# Side-chain swaps in a minibinder against prefoldin subunit 1

The target was prefoldin subunit 1: MAASVDLELKKAFTELQAKVIDTQQKVKLADIQIEQLNRTKKHAHLTDTEIMTLVDETNMYEGVGRMFILQSKEVIHNQLLEKQKIAKEKIKELEQKKSYLERSVKEAEDNIREMLMARRAQ

The starting minibinder was: QQVFPLGDGVFIEGPDARDPEAMAEFFRRENINPDRLRRIIEYWREQGDEELAEAYARVYEELQ

The two are predicted to dock like this:
Amino acid sequence: MAASVDLELKKAFTELQAKVIDTQQKVKLADIQIEQLNRTKKHAHLTDTEIMTLVDETNMYEGVGRMFILQSKEVIHNQLLEKQKIAKEKIKELEQKKSYLERSVKEAEDNIREMLMARRAQ
Amino acid sequence: QQVFPLGDGVFIEGPDARDPEAMAEFFRRENINPDRLRRIIEYWREQGDEELAEAYARVYEELQ
């Protein structure tokens, strides 16, 4: 064949290559964020375990900006549980984003395959 | 009395870390894991307070 360049097919393939590279970078970023969130979960769990062993007379505070707010052990425990729950929800969102990105690349690949098949039928 | 970070935005009240023997006794009495001090030292270094970070380093040595 004169490999006369099908400009539509060449454009589609170039866009797929860019999409694959962009997707790989976004997935890598999401994995880094997931690892950071898993560390956040572990640290909050450890802190929660340690506050439960403190003598009840020990004063505990939540740091808010430059302020310290006196809090009961129960309140701090619930805040640490909430921190873990939020991290878990964010991880779930990042996993869904990765799945979407993978499907998006597959759909672009399938589109190019259809273009190739249509051209061969001619 | 001073507050020091336990982690995750939580602070607890204890003796002055510049008296490392007193703070070490506090850690022993409250059953606070000495490995926590690594995080406390790092926290104060991140805040730019090297003097306080060094005070907690001395507390860690006292607990060994």
């Amino acid at each position: 064949m004169a490999a006369s360049v099908d400009l539509e097919l060449k454009k589609a393939f170039t866009e797929l290559q860019a999409k694959v590279i962009d997707t790989q970078q976004k997935v890598k970023l999401a994995d880094i964020q997931i690892e950071q969130l898993n560390r956040t979960k572990k640290h909050a769990h450890l802190t929660d375990t340690e506050i439960m062993t403190l003598v009840d007379e020990t004063n505990m505070y939540e740091g808010v900006g430059r302020m310290f707010i006196l809090q009961s052990k129960e309140v701090i425990h619930n805040q640490l549980l909430e921190k873990q729950k939020i991290a878990k929800e964010k991880i779930k969102e990042l996993e869904q984003k990765k799945s979407y990105l993978e499907r998006s690349v597959k759909e672009a690949e399938d589109n190019i395959r259809e273009m190739l098949m249509a051209r061969r039928a001619q | 009395q001073q507050v020091f970070p336990l982690g995750d935005g939580v602070f607890i009240e204890g003796p002055d870390a510049r008296d490392p023997e007193a703070m070490a006794e506090f850690f022993r009495r409250e059953n606070i894991n000495p490995d926590r001090l690594r995080r406390i030292i790092e926290y104060w270094r991140e805040q730019g307070d090297e003097e306080l970070a060094e005070a907690y380093a001395r507390v860690y040595e006292e607990l060994q």

All structures and binding outcomes described here were predicted by computation, not measured.

## Round 1: L6M/D8N/N31H

In the starting binder, Leu6 lay against target Thr47. Loop residue Asp8 touched target His43, Ala44 and Leu80, hydrogen-bonded to Thr47 and formed a salt bridge with Lys83. Binder Asn31 had no steady contact.

The L6M/D8N/N31H variant was predicted to be far better able to bind and became the reference. Met6 reached target Glu50 and bonded to Thr47 through its backbone. Asn8 hydrogen-bonded to target Thr47, Lys83 and the His43 backbone, while binder His31 only grazed the target. The added hydrogen bonds probably helped, although no swap was isolated.

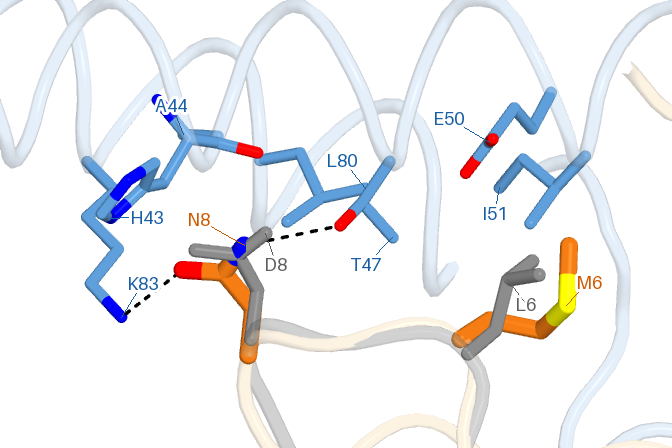
D8N and L6M (old side chains gray, new orange) near target His43, Thr47, Glu50 and Lys83 (blue). Dashes in these pictures mark polar contacts in a single prediction; some don't hold up in repeat predictions, and the text doesn't count them.

## Round 2: M6A/E30S

Two binder side chains were shortened: Met6, which touched target Glu50, and Glu30 in the first helix, which contacted target Thr53, Leu54, Val55 and Thr58.

Predicted binding after M6A/E30S was essentially unchanged, and the reference stayed. Both positions kept only their backbone hydrogen bonds, and binder Ile12 lost target Met60. Neither long side chain appeared essential.

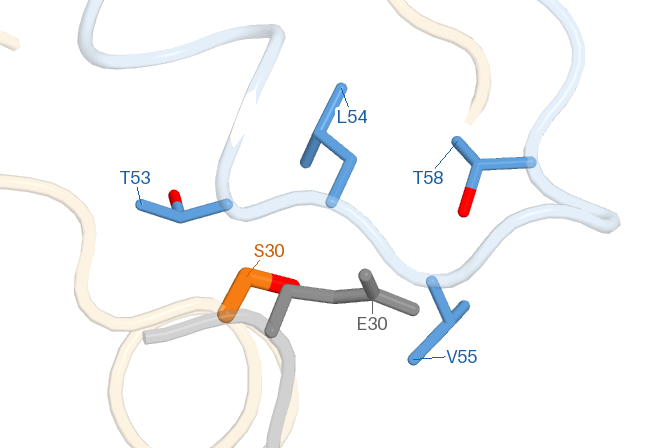
E30S beside target Thr53, Leu54, Val55 and Thr58.

## Round 3: V3K/M6Y/N8Y/R39H

On the binder's first strand, Val3 rested on target Tyr61 and Phe68, and Met6 on Glu50. Binder Asn8 hydrogen-bonded to the target helices, and Arg39 touched target Leu46.

The reference was predicted to remain by far the better binder. The variant could not be placed reliably. A charge beside the aromatic rings, or crowding by the tyrosines, may have been responsible.

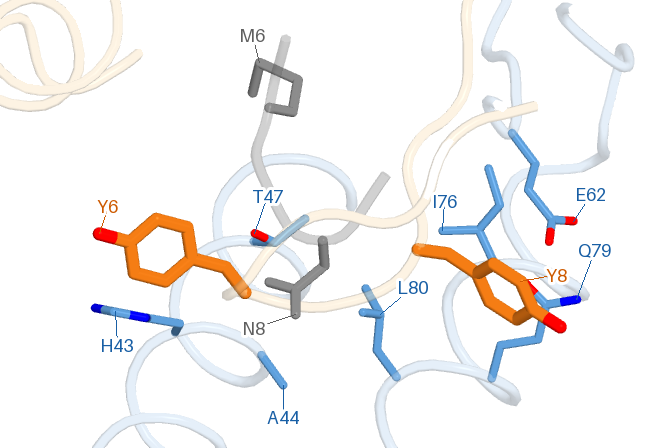
N8Y and M6Y, laid onto the earlier pose, near target His43, Thr47, Ile76 and Leu80.

## Round 4: A24V/E30N/R39K/I40A

These swaps fell in the binder's helices. Glu30 contacted target Thr53, Leu54, Val55 and Thr58, and Arg39 touched target Leu46. Ala24 and Ile40 had no steady contacts.

Modelled binding held, and the swaps were not kept. Asn30 retained target Leu54 and the hydrogen bond to the Val55 backbone, suggesting that a short amide sufficed. Lys39 only brushed target Leu46, binder Glu13 lost its bond to target Tyr61, and binder Ile32 left Leu54, all at little apparent net cost.

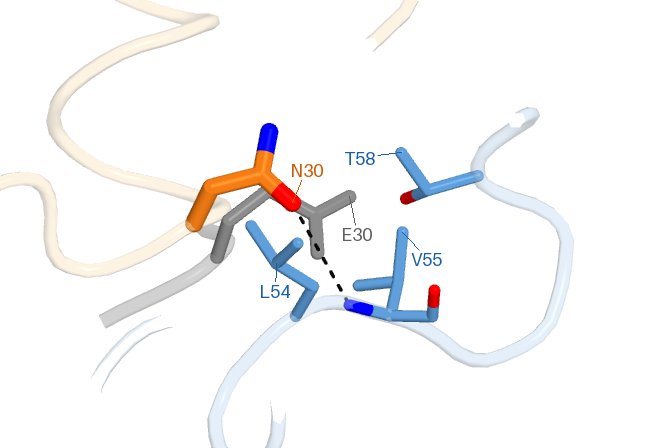
E30N beside target Leu54, Val55 and Thr58.

## Round 5: E30N/I32L

The Glu30 swap returned alongside a change to binder loop residue Ile32. Both old side chains leaned on target Leu54.

The E30N/I32L variant was predicted to be better able to bind and became the reference. Asn30 kept the contacts with target Thr53, Leu54 and Val55, while Leu32 spanned target Glu50 and Leu54. Leucine branches farther from the backbone and may have fitted this helix face better, though it was not tested alone.

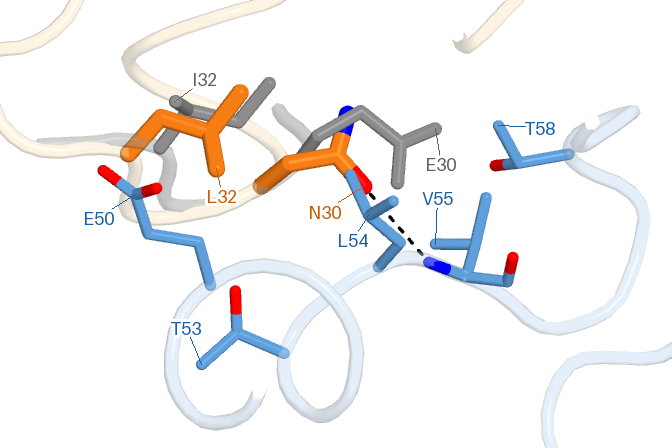
E30N and I32L near target Glu50, Thr53, Leu54 and Val55.

## Round 6: N8R/F11Y

Binder Asn8 hydrogen-bonded to target His43, Thr47 and Lys83. Phe11, on the binder's second strand, paired with the backbone of target Tyr61 and covered Gly63 and Phe68.

Predicted binding after N8R/F11Y was greatly reduced, and no dependable pose emerged. Arginine may have been too long for the site and repelled by target Lys83, but the added tyrosine hydroxyl could also have contributed.

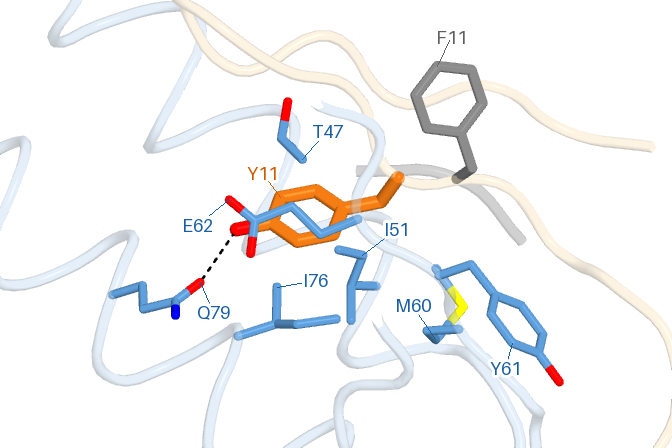
F11Y with target Thr47, Ile51, Met60, Tyr61 and Ile76.

## Round 7: M23A/R39K

Met23, in the binder's first helix, had no steady target contact, and Arg39, in the second, only grazed target His43.

Against M23A/R39K, the reference was expected to be the better binder. Ala23 made no steady contact, and Lys39 brushed target His43 and Leu46, so the contacts did not explain the loss. Since R39K had been tolerated in round 4, weaker packing within the binder after losing Met23 was a possible cause.

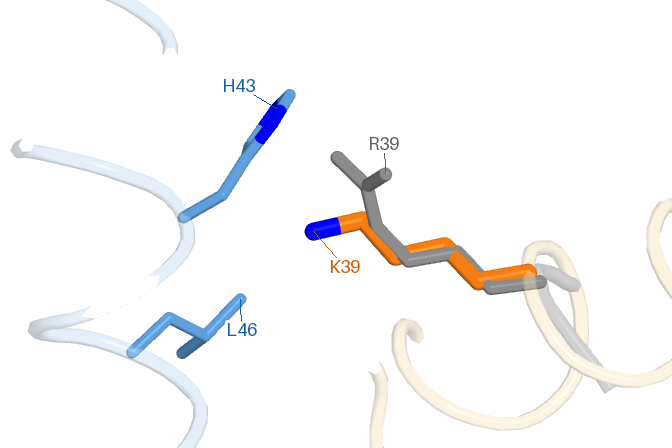
R39K near target His43 and Leu46.

## Round 8: V3S/L32H/R36N

Binder Val3 lay on target Tyr61 and Phe68, and Leu32 on Glu50 and Leu54. Binder Arg36 formed a salt bridge with target Glu50.

Computed binding worsened sharply, leaving the variant without a reliable placement. The swaps made two nonpolar contact residues polar and removed the charge facing Glu50, any of which could have mattered.

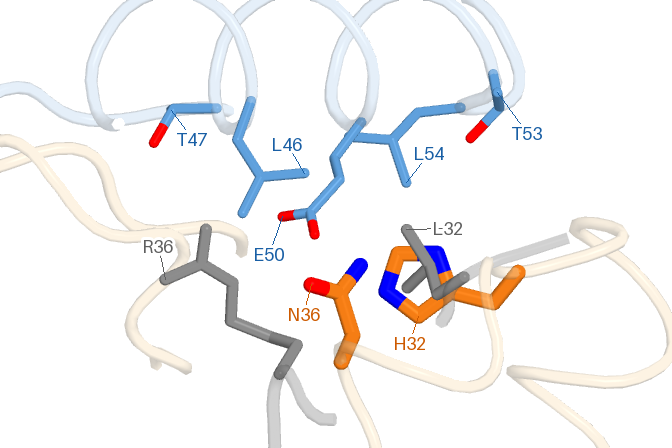
R36N and L32H near target Thr47, Glu50 and Leu54.

## Round 9: M6L/A17P/D35E/I41V

Binder Met6, which contacted target Thr47 and Glu50, reverted to leucine. Binder Ala17, Asp35 and Ile41 had no steady target contacts.

This variant was predicted to be less able to bind. Leu6 kept the same partners, the other new residues stayed off the interface, and binder His31 settled against target Thr53. Nothing in these contacts accounted for the decline.

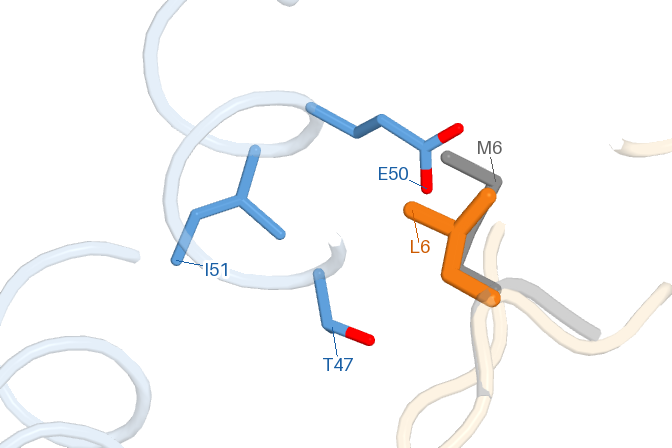
M6L beside target Thr47, Glu50 and Ile51.

## Round 10: A24V/N33T/P34A/L52M

Binder loop residue Asn33 lightly touched target Glu50. Ala24, Pro34 and Leu52, each in a different binder helix, made no steady contact.

Predicted binding after these swaps was improved, and the variant became the reference. None of the new residues engaged the target steadily, although binder Arg39 came to rest on target Leu46. An indirect effect on the seating of the second helix was plausible but unproven.

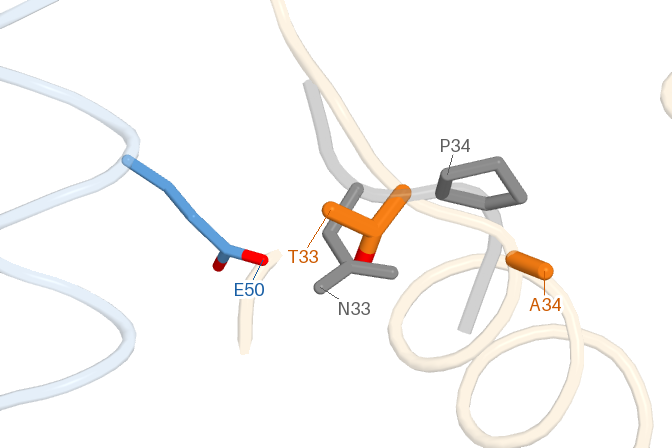
N33T and P34A near target Glu50.

## Round 11: M6S/E13S

Binder Met6 contacted target Thr47 and Glu50. Glu13, on the second strand, paired with the backbone of target Asn59 and also hydrogen-bonded to Asn59 and Tyr61 through its side chain.

The reference was predicted to bind far better than M6S/E13S, which had no trustworthy pose. Because alanine had been tolerated at position 6, suspicion fell on Ser13 being too short to replace glutamate's bonds, though Ser6 could not be cleared.

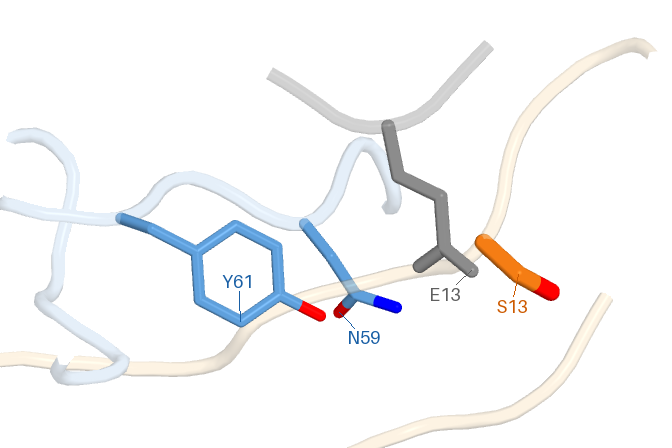
E13S, laid onto the earlier pose, beside target Asn59 and Tyr61.

## Round 12: G9H/V10Y/E13N/R39T

Binder Gly9 paired with the backbone of target Gly63, and Val10 sat against target Thr47 and Ile76. Binder Glu13 bonded to target Asn59 and Tyr61, and Arg39 contacted target His43 and Leu46.

Modelled binding worsened greatly. His9 and Asn13 preserved the backbone pairing, and Tyr10 reached target Glu62, Ile76, Gln79 and Leu80. However, binder Asn8 lost its links to His43, Ala44 and Thr47, and Thr39 had no steady contact. The added bulk may have pushed the Asn8 loop off the target helix.

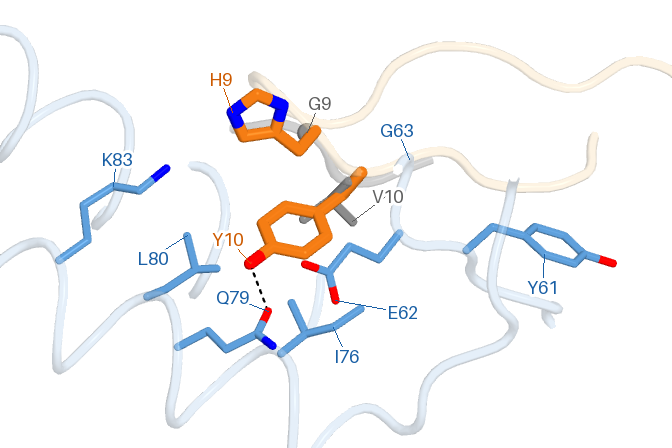
V10Y and G9H near target Glu62, Gly63, Ile76, Gln79 and Leu80.

## Round 13: G7K/N8D/F11Y/N30S

Binder Gly7 grazed target Thr47, beside the hydrogen bonds made by Asn8. Binder Phe11 paired with target Tyr61, and Asn30 contacted target Leu54 and Val55.

The variant was predicted to be far less able to bind, and it adopted a different pose. Asp8 moved to target Asn59 and Tyr61, Ser30 bonded to target Gln71, and Tyr11 lost the backbone pairing. Asp8 had been compatible with the original pose in the starting design, so it probably did not cause the shift alone.

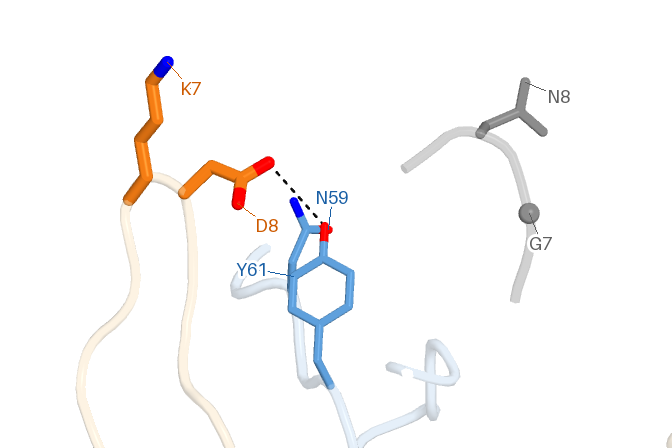
N8D and G7K, with the old binder laid onto the new pose, near target Asn59 and Tyr61.

## Round 14: N8H/I12N/E13Y

Binder Ile12 lay against target Leu54 and Met60. Asn8 hydrogen-bonded to the target's helices, and Glu13 to its Asn59 and Tyr61.

Predicted binding after N8H/I12N/E13Y was much reduced, with no convincing pose. An amide probably suited the hydrophobic patch poorly, and the two rings may have disrupted the hydrogen bonds at either end of the binder's second strand.

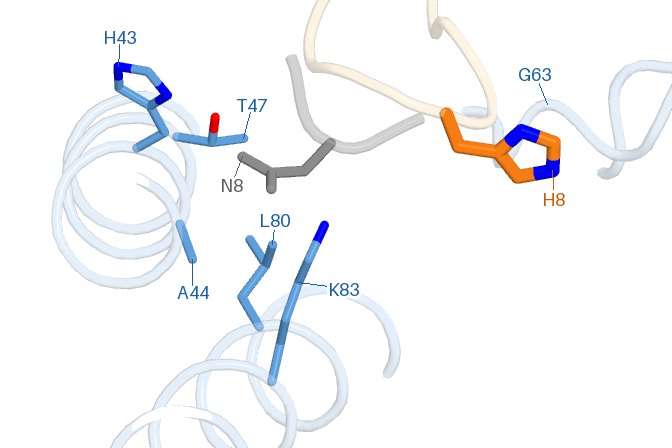
N8H, laid onto the earlier pose, near target His43, Thr47, Leu80 and Lys83.

## Round 15: M23A/R39K/I41V

Binder Arg39 hydrogen-bonded to target His43 and touched Leu46. Binder Met23 and Ile41 had no steady target contacts.

The reference was expected to outperform M23A/R39K/I41V. Lys39 lost the hydrogen bond and only skimmed Leu46, while binder Ile12 gained target Thr58. The lost bond may have mattered, but the resemblance to round 7 also implicated M23A.

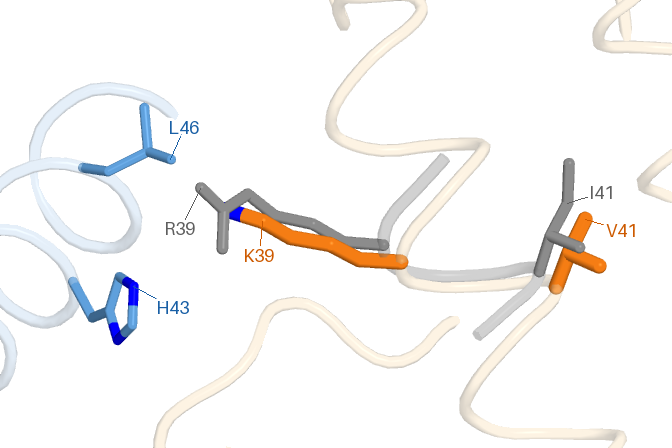
R39K and I41V with target His43 and Leu46.

## Round 16: N8D/I12A/L32F/R36V

Binder Asn8 bonded to target His43, Thr47 and Lys83, and Ile12 covered target Leu54 and Met60. Binder Leu32 and Arg36 both met target Glu50, the latter through a salt bridge.

Computed binding worsened severely. Asp8 formed a salt bridge with Lys83 but lost the His43 backbone bond, presumably because it lacked a hydrogen-bond donor. Ala12 scarcely reached its neighbours, and Val36 could not pair with Glu50's charge. Contact between Phe32 and target Leu54 evidently did not compensate.

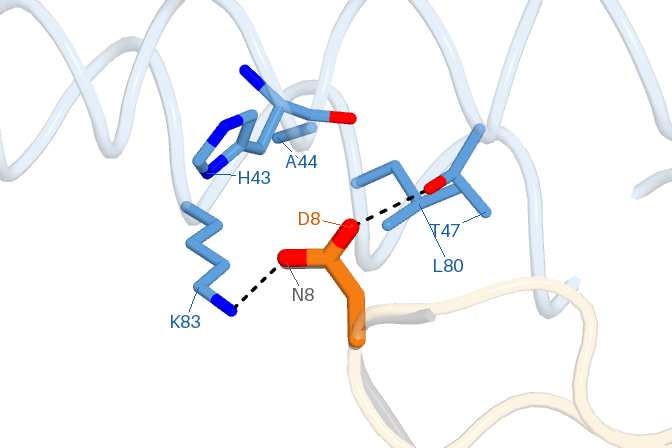
N8D among target His43, Ala44, Thr47, Leu80 and Lys83.

## Round 17: V10R/F11Y/L32P/R36M

Binder Val10 touched target Thr47 and Ile76, and Phe11 covered target Gly63 and Phe68. Leu32 and Arg36 again faced target Glu50.

This variant was predicted to be far less able to bind, and its position was uncertain. A long, charged side chain in valine's site and the loss of the salt bridge were likely liabilities, inseparable from the other two swaps.

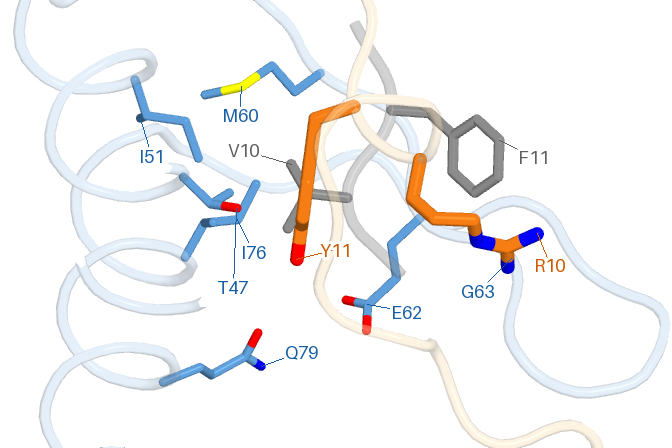
F11Y and V10R near target Thr47, Met60, Gly63 and Ile76.

## Round 18: M6N/F11I

Each binder strand received a swap, at Met6, which rested on target Glu50, and at Phe11, which lay over target Gly63 and Phe68.

Predicted binding after M6N/F11I was sharply reduced, and no reliable complex emerged. Isoleucine may not have covered the surface over Gly63 as a flat ring did, although the polar Asn6 could have shared responsibility.

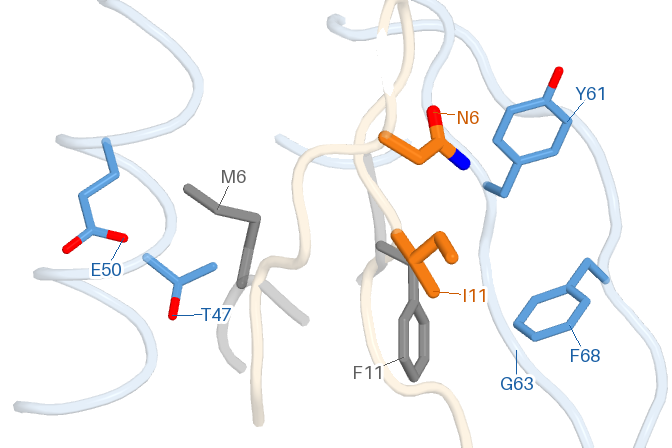
F11I and M6N near target Thr47, Glu50, Tyr61, Gly63 and Phe68.

## Final design and target preferences

The best design came from round 10 and was predicted to bind far better than the start. It carried L6M/D8N/N31H, E30N/I32L and A24V/N33T/P34A/L52M.

Its sequence was: QQVFPMGNGVFIEGPDARDPEAMVEFFRRNHLTADRLRRIIEYWREQGDEEMAEAYARVYEELQ

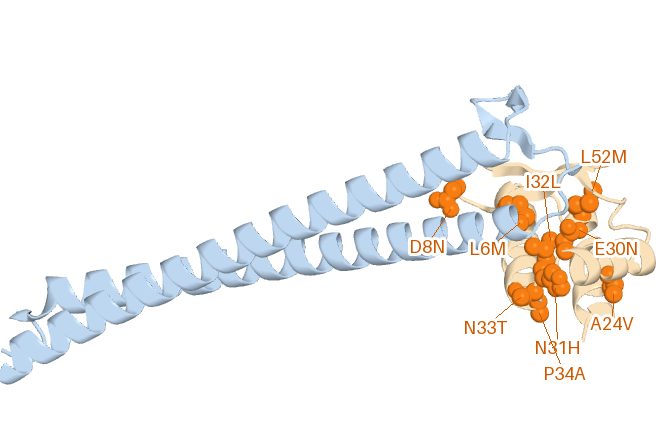
The final complex, with the target pale blue, the binder pale orange and side chains that differ from the start as orange spheres.

The predictions favored a binder that paired its backbone with the target's strand edge, joining binder Gly9, Phe11 and Glu13 to target Gly63, Tyr61 and Asn59. Nonpolar binder side chains flanked this pairing: Val3 and Phe11 against target Phe68, a compact Val10 against Ile76, and Ile12 against Leu54 and Met60. At either end, the preferred binder residues were hydrogen-bonding ones, a small amide at position 8 and glutamate at 13.

Along the target helix, the models favored binder Leu32 and a positive Arg36 at target Glu50, with Arg39 near His43 and Leu46. Binder positions 6 and 30 ended as methionine and asparagine but had tolerated alanine and serine.

The predictions disfavored variants with bulky or positive residues at binder positions 7 to 10, polar residues at 3, 6 or 12, alanine at 12 or 23, or replacements for Phe11, Glu13 or Arg36. Because every round combined swaps, these preferences remained inferences from groups of changes.